# Designing a nanobody against a Limnobacter DUF5675 family protein

The target is a DUF5675 family protein from Limnobacter.

Target sequence: MTEGYIIYVNRRWQTSESTISDFYIEGTDLKGYVLEEKGPSSAQARMQLRIPVGEYNLVWHRGGRFGKQVPKLFNAQVSPGRLILIHPGNDAKDTEGCLIVGQSRKVNRVEGSKLKFDQLMKLLEPTDLSKSKLIISEDFQ

Starting nanobody, numbered sequentially like the target: EVQLVESGGGVVQPGGSLRLSCVASRISVSDTAMAWYRQTPGNQRDWLATISSEGRTFYADSVKGRFTVSRDNAKNTVYLQMNSLRPEDTALYYCRDIKNPYWGQGTLVTVSS

Here is the predicted structure of the unmutated complex.
């Protein structure tokens, strides 16, 4: 029985410091915002730039610094070794190339991140995460 | 078991257009997200476009503005309309239920002068 989800992350706002997306998960009421690094998009490590638009696979990552496991993104362009994670945080300095979820957004930051992250983990933890996908798209204002 | 049959590929000149079809069996294309990919020899498959179960569409930067994904629920078919084709679009094209590991045989598109 497949129980994966599709997470849609649609980039809507950008500044010289960061990118903010809205997100939603198909078939659920779960939605919010994602904070990422600034553009332009790059697949290269250590560029301090957001990852490319595209379809991403998800696996659990046990890094320790976020407590329990967190989701890690990868695809053909962005290797798992890039350690692009979904985790809690508040502003652009916390991204480190990752996706920081939040309940609301402000300039260069998200708020309610821990709550939103916990909601996301509650949805994903009972599933086989390898059955889920994450789609990053762009529709900047 | 899920079956997906891609068709509509062929040879076309640069600047031309083709419409690819993907007929599904044993799933409903409206109940899942369907996507198109392409592959050149020796490379991994590249994601091109997705149409969600709700009908929203998403595109890779390389094809945005030139390709359009759509579906016809009555025919259980997903389409990829490809316009302004370039030689670098030459590839084997696949459709797929995004959460399903199955790949079909694909349909070959060759763009050459």
């Amino acid at each position: 029985m497949t129980e994966g989800y599709i997470i849609y992350v649609n980039r809507r706002w950008q500044t010289s410091e960061s990118t903010i997306s809205d997100f939603y998960i198909e078939g659920t009421d779960l939605k919010g915002y994602v904070l990422e690094e600034k553009g332009p998009s790059s697949a290269q490590a250590r560029m301090q730039l957001r990852i490319p638009v595209g379809e991403y696979n998800l696996v659990w990552h046990r890094g320790g610094r976020f407590g329990k496991q967190v989701p890690k993104l990868f695809n053909a362009q962005v290797s798992p070794g890039r350690l692009i994670l979904i985790h809690p945080g508040n502003d652009a300095k916390d991204t480190e190339g990752c996706l920081i979820v939040g309940q609301s957004r402000k300039v260069n930051r998200v708020e309610g991140s821990k709550l939103k992250f916990d909601q996301l983990m509650k949805l994903l933890e009972p599933t086989d995460l390898s059955k889920s996908k994450l789609i990053i798209s762009e529709d900047f204002q | 078991e899920v079956q997906l049959v891609e068709s509509g590929g062929g040879v076309v000149q640069p600047g031309g257009s083709l419409r690819l079809s993907c007929v599904a069996s044993r799933i409903s294309v409206s109940d899942t997200a369907m996507a198109w990919y392409r592959q050149t020899p020796g490379n991994q498959r590249d994601w091109l476009a997705t149409i969600s179960s709700e009908g929203r569409t998403f595109y890779a930067d390389s094809v945005k503005g030139r390709f359009t994904v759509s579906r016809d629920n009555a025919k259980n078919t997903v389409y990829l309309q490809m316009n302004s084709l370039r030689p670098e679009d030459t590839a084997l094209y696949y459709c797929r239920d995004i959460k399903n590991p199955y790949w079909g045989q694909g349909t070959l598109v060759t763009v050459s002068s």

All structures and effects on binding described here are computer predictions, not laboratory measurements.

## 1. S52→Y and S53→R

Would you expect S52→Y with S53→R, both in the binder's CDR2, to destabilise the complex? Yes, it is predicted to be far less stable. In the starting design, S52 rests against target Y8 and S53 hydrogen-bonds to target E26. The variant has no reliable docking position. Two large side chains may crowd this spot, though their effects cannot be separated here.

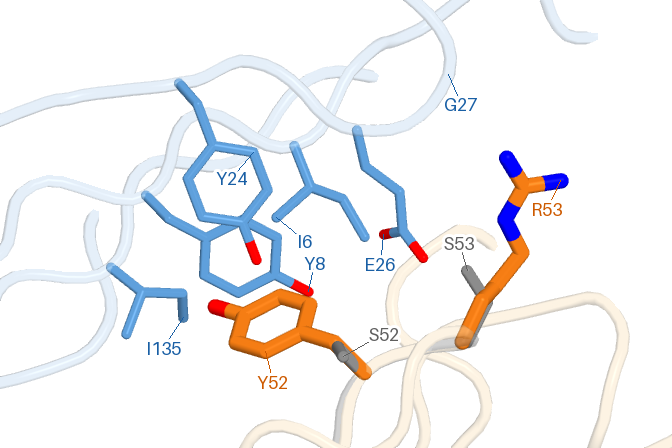
S52→Y and S53→R laid onto the earlier pose near target Y8, Y24 and E26, with old side chains gray, new ones orange and target residues blue. Each close-up shows one of several predicted models, with close polar atoms joined by dashes; the text goes by what most predictions agree on, which may be fewer bonds.

## 2. T50→K and E54→D

Is T50→K with E54→D, also in CDR2, bad news for binding? Yes, predicted binding suffers badly. Originally, T50 only grazes target Y8 and I135, and E54 grazes target Y24 and E26. The variant finds no convincing placement. A charged lysine may suit its greasy surroundings poorly, but the shortened acid could contribute too.

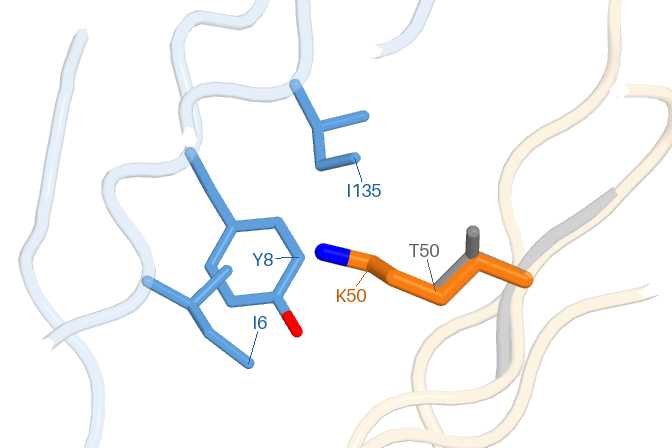
T50→K laid onto the earlier pose beside target I6, Y8 and I135.

## 3. F58→I

Does F58→I in CDR2 affect how well the binder holds the target? It doesn't appear to: predicted binding is about the same. Phenylalanine lies against target Y8 and S137; isoleucine keeps S137 and trades Y8 for I135. Gains elsewhere in CDR2 may offset lost framework packing. The starting design remains the running best.

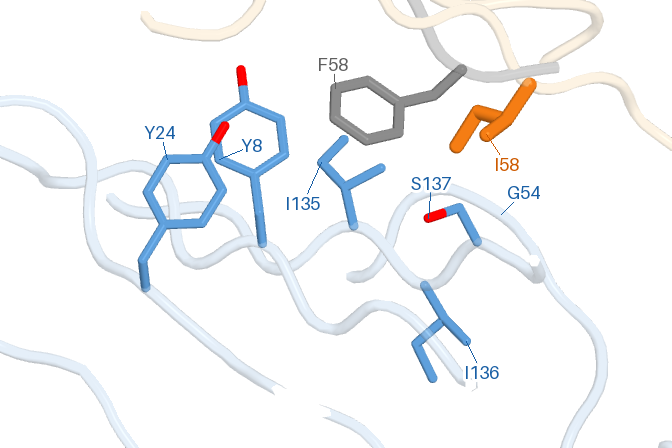
F58→I among target Y8, I135 and S137.

## 4. A33→G

Could A33→G in CDR1 cost the binder some of its grip? No, the modelled grip tightens greatly. Alanine only brushes target I6, Y8 and E26, whereas glycine's backbone hydrogen-bonds to E26. Binder T50, S52 and S53 also gain contacts with target Y8, Y24 and E26, respectively. Removing the methyl group probably lets the loops settle closer. This becomes the running best.

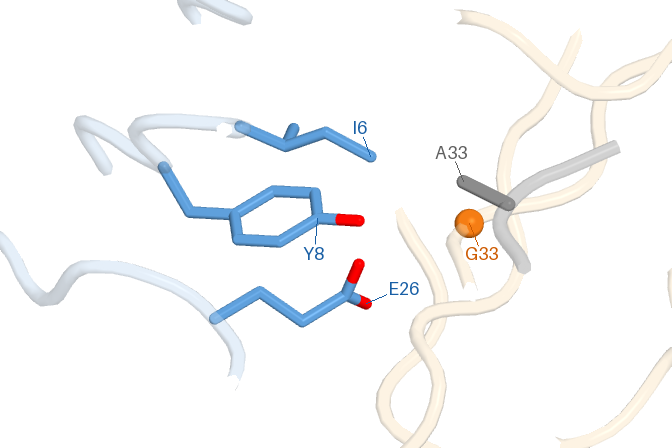
A33→G near target I6, Y8 and E26.

## 5. T50→Y and S52→T

Would you expect T50→Y with S52→T to destabilise the complex? Yes, computed stability falls far below the running best. T52 preserves serine's contacts with target Y8 and Y24, but position 50 shifts from target Y8 to I135. Framework Y37 and W47 lose packing against target E55. The tyrosine may wedge the surfaces apart, although it is not tested alone.

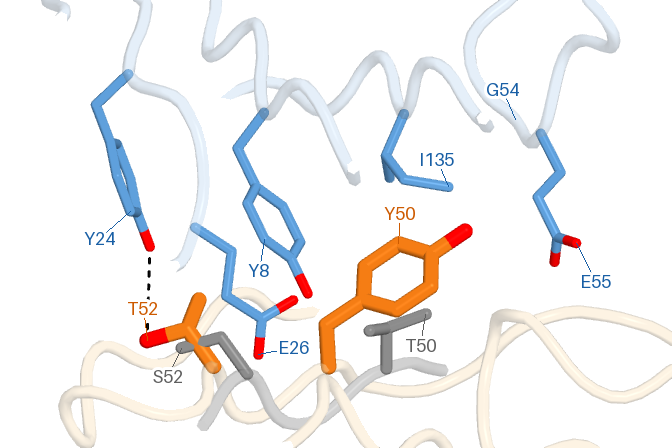
T50→Y and S52→T with target Y8, Y24, E55 and I135.

## 6. F58→W

Is F58→W bad news for binding? Yes, it is predicted to do severe harm. Tryptophan keeps phenylalanine's contacts, reaches target N10 and Y24, and hydrogen-bonds to N10 and S137. However, binder W47 loses its packing on target E55 and I135, and binder T50 comes away from target Y8. The larger ring seems to gain at its neighbours' expense.

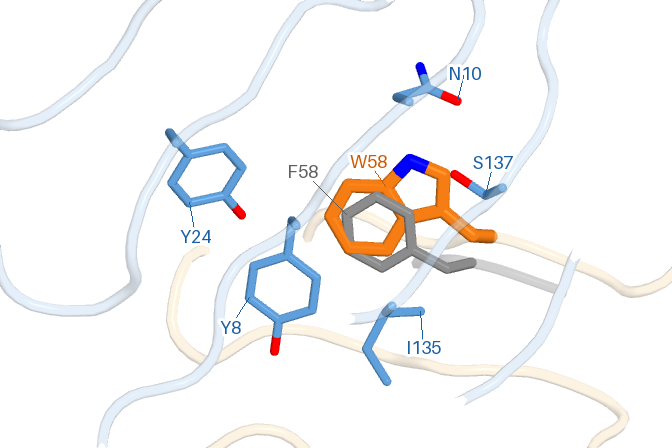
F58→W beside target Y8, N10, Y24 and S137.

## 7. T32→N

Does T32→N in CDR1 affect binding? Apparently not: the prediction hardly moves. Threonine skims target I6 and E26, and asparagine skims only E26, so little seems to depend on this side chain. The substitution is not kept.

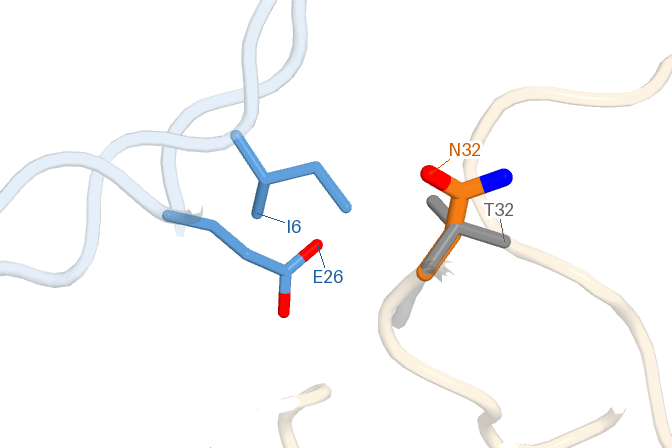
T32→N near target I6 and E26.

## 8. Y59→H and I98→S

Could Y59→H in CDR2 with I98→S in CDR3 cost the binder some grip? Yes, the predicted grip loosens. Either residue at 59 scarcely meets target V53. I98 leans on target I6 and K133, while serine reaches only I6. Reduced hydrophobic packing is a plausible cause, though the pairing leaves it unproven.

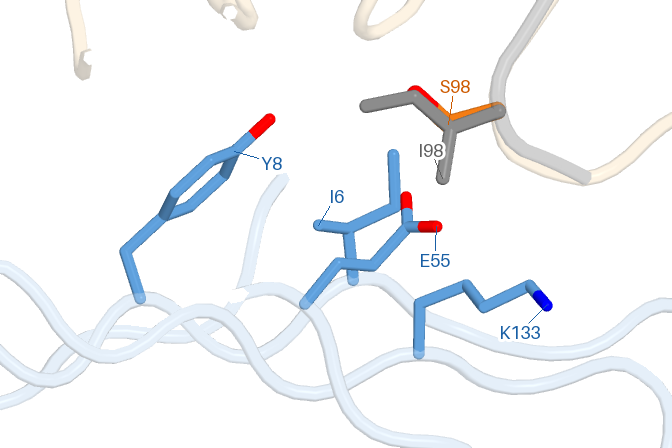
I98→S with target I6, Y8 and K133.

## 9. S52→Y

Would you expect S52→Y alone to destabilise the complex? Yes, the predicted loss is large. Serine sits against target Y8 and hydrogen-bonds to Y24. With tyrosine, the binder docks differently, and the ring meets target E3, Y5, T28 and the backbone of E26. The original site probably has no room for it.

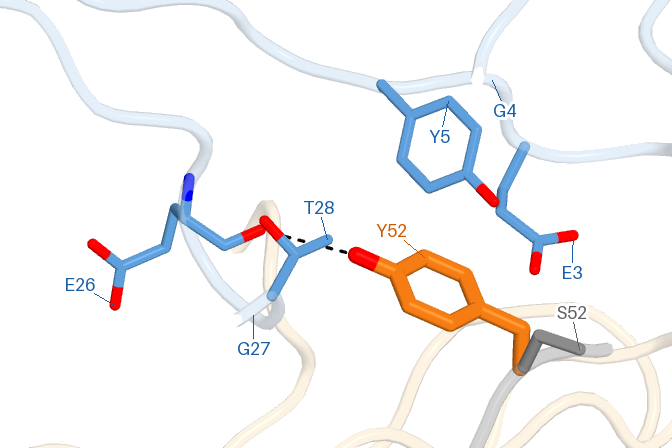
S52→Y near target E3, Y5, E26 and T28, with the old binder laid onto the new pose.

## 10. S53→L and R56→H

Is S53→L with R56→H, both in CDR2, bad news for binding? No, good news: predicted binding rises. Leucine gives up serine's side-chain hydrogen bond to target E26 but keeps the backbone bond and the packing. Histidine rests on target Y24, as arginine does. These contacts do not explain the gain. Both substitutions enter the running best.

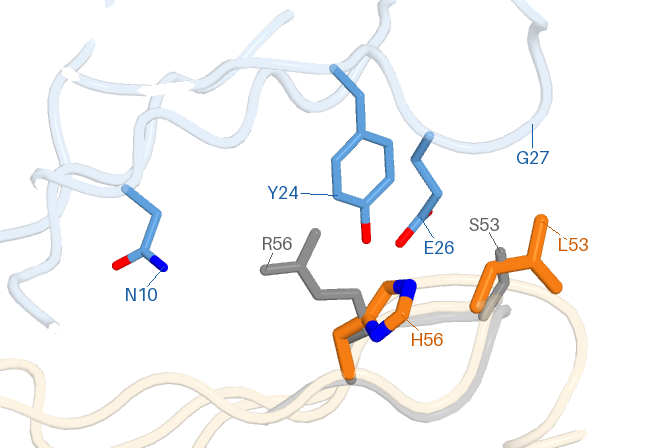
S53→L and R56→H beside target Y24 and E26.

## 11. T50→S, H56→R, T57→I and P101→D

Do T50→S, H56→R and T57→I in CDR2, with P101→D in CDR3, affect binding? They seem to: modelled binding improves. S50 keeps threonine's packing on target Y8 and adds a hydrogen bond to it. The restored R56 stays against target Y24 and now forms a salt bridge with D22. Positions 57 and 101 make no lasting target contact before or after.

The new polar pairings may outweigh losses, including the bond from binder G33 to target E26, but no substitution can take sole credit. All four join the running best.

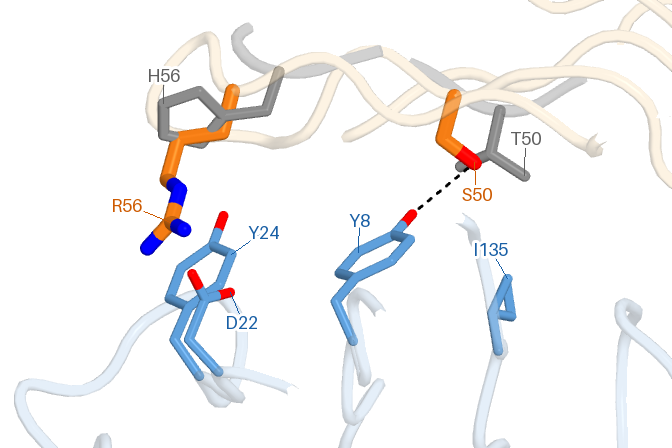
T50→S and H56→R with target Y8, D22 and Y24.

## 12. Y59→K

Could Y59→K cost the binder some grip? No, the predicted grip stays much as before. Both residues hydrogen-bond to target E138 backbone to backbone, which probably explains why the side chain matters little. The running best keeps tyrosine.

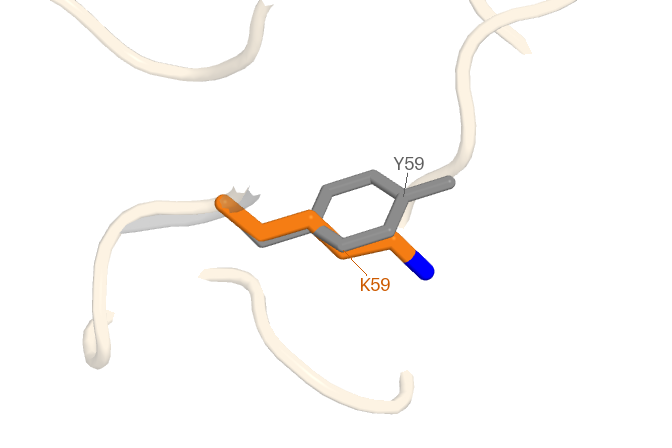
Y59→K, with no target residue close enough to be drawn.

## 13. G33→V, R56→F, I98→T and K99→E

Would you expect G33→V, R56→F, I98→T and K99→E, spanning all three CDRs, to destabilise the complex? Yes, sharply, according to the prediction. In the running best, R56 and K99 form salt bridges with target D22 and E3, I98 touches target I6, and G33 lies near target E26. The variant settles into no dependable arrangement. Lost bridges, repulsion from E3, weaker packing and added bulk at 33 could all contribute.

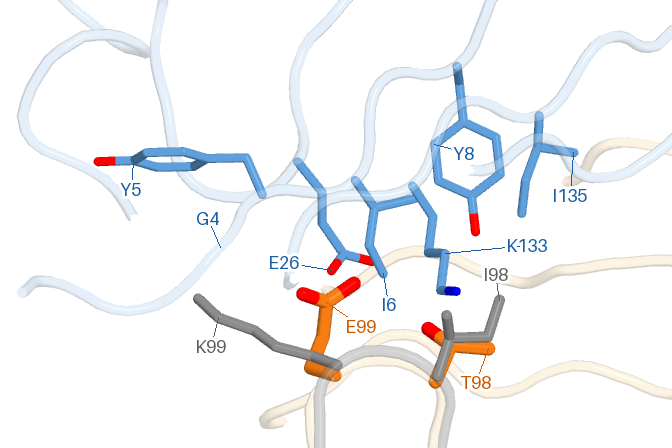
I98→T and K99→E laid onto the earlier pose near target G4, I6 and K133.

## 14. L53→R and E54→Y

Is L53→R with E54→Y bad news for binding? Yes, computed binding suffers greatly. L53 nestles against target E26, while E54 hydrogen-bonds to target Y24 and the backbone of G27. The variant yields no trustworthy pose. Arginine might look like a natural partner for E26, yet both variants carrying it at 53 fare poorly, each with a second substitution that may be responsible.

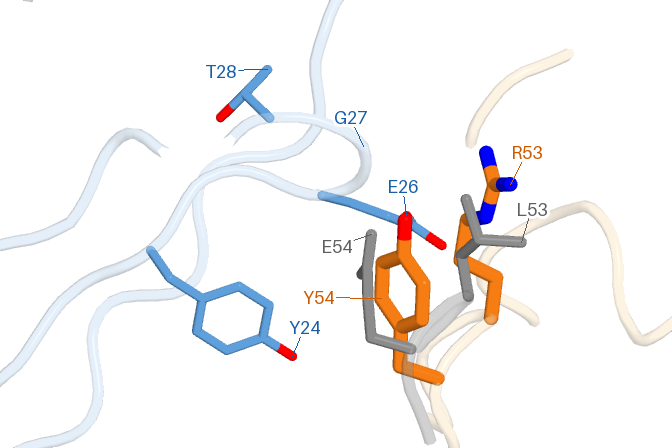
L53→R and E54→Y beside target Y24, E26 and G27.

## 15. F58→T and K99→N

Does F58→T with K99→N affect binding? It seems to: predicted binding weakens drastically. F58 covers target Y8, N10 and Y24, and K99 pairs with target E3. The variant docks differently, with T58 making no sustained contact and N99 bonding to target N90 and the backbone of S113 to L115. Losing both anchors probably undoes the original fit.

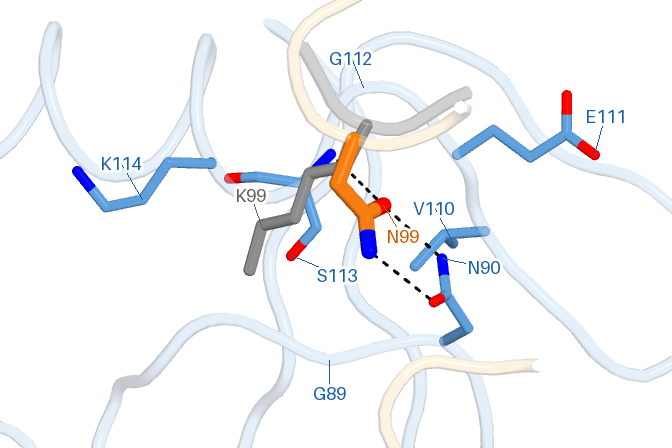
K99→N near target N90, S113 and K114, with the old binder laid onto the new pose.

## What this target wants

The best design overall is variant 11, carrying A33→G, T50→S, S53→L, T57→I and P101→D. It has a confidently modelled interface and is predicted to bind far better than the start.

Final sequence: EVQLVESGGGVVQPGGSLRLSCVASRISVSDTGMAWYRQTPGNQRDWLASISLEGRIFYADSVKGRFTVSRDNAKNTVYLQMNSLRPEDTALYYCRDIKNDYWGQGTLVTVSS

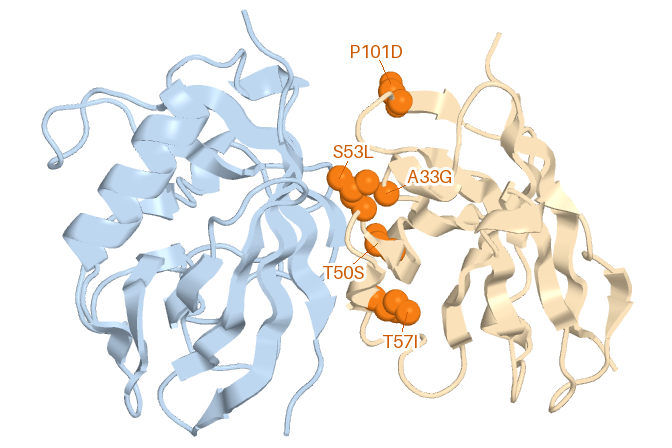
The final complex, with the target pale blue, the binder pale orange and side chains that differ from the start as orange spheres.

The predictions favor a close fit of CDR2 against target Y8, Y24 and E26. That means glycine at binder position 33 in neighbouring CDR1, the clearest single gain, and small hydroxyl side chains at 50 and 52. Leucine at 53 and glutamate at 54 complete this patch. Position 58 suits a medium-sized hydrophobic residue: phenylalanine, or isoleucine in the starting background.

Around this core, the favored design sets positive side chains against target acids: binder R56 with D22, K64 with D139, R96 with E55 and K99 with E3. Binder I98 supplies hydrophobic contact with target I6. In the framework, which is never varied, Y37 hydrogen-bonds to target E55 and W47 covers target V53, I135 and S137. Positions 32 and 59 appear more tolerant.

The predictions argue against tyrosine at 52 and tryptophan at 58. With less certainty, since these come only in combinations, they disfavor large residues at 50, arginine at 53, small polar residues at 58 or 98, and removing the positive charge at 99. Extra contacts at one position seem to help only when the surrounding fit survives.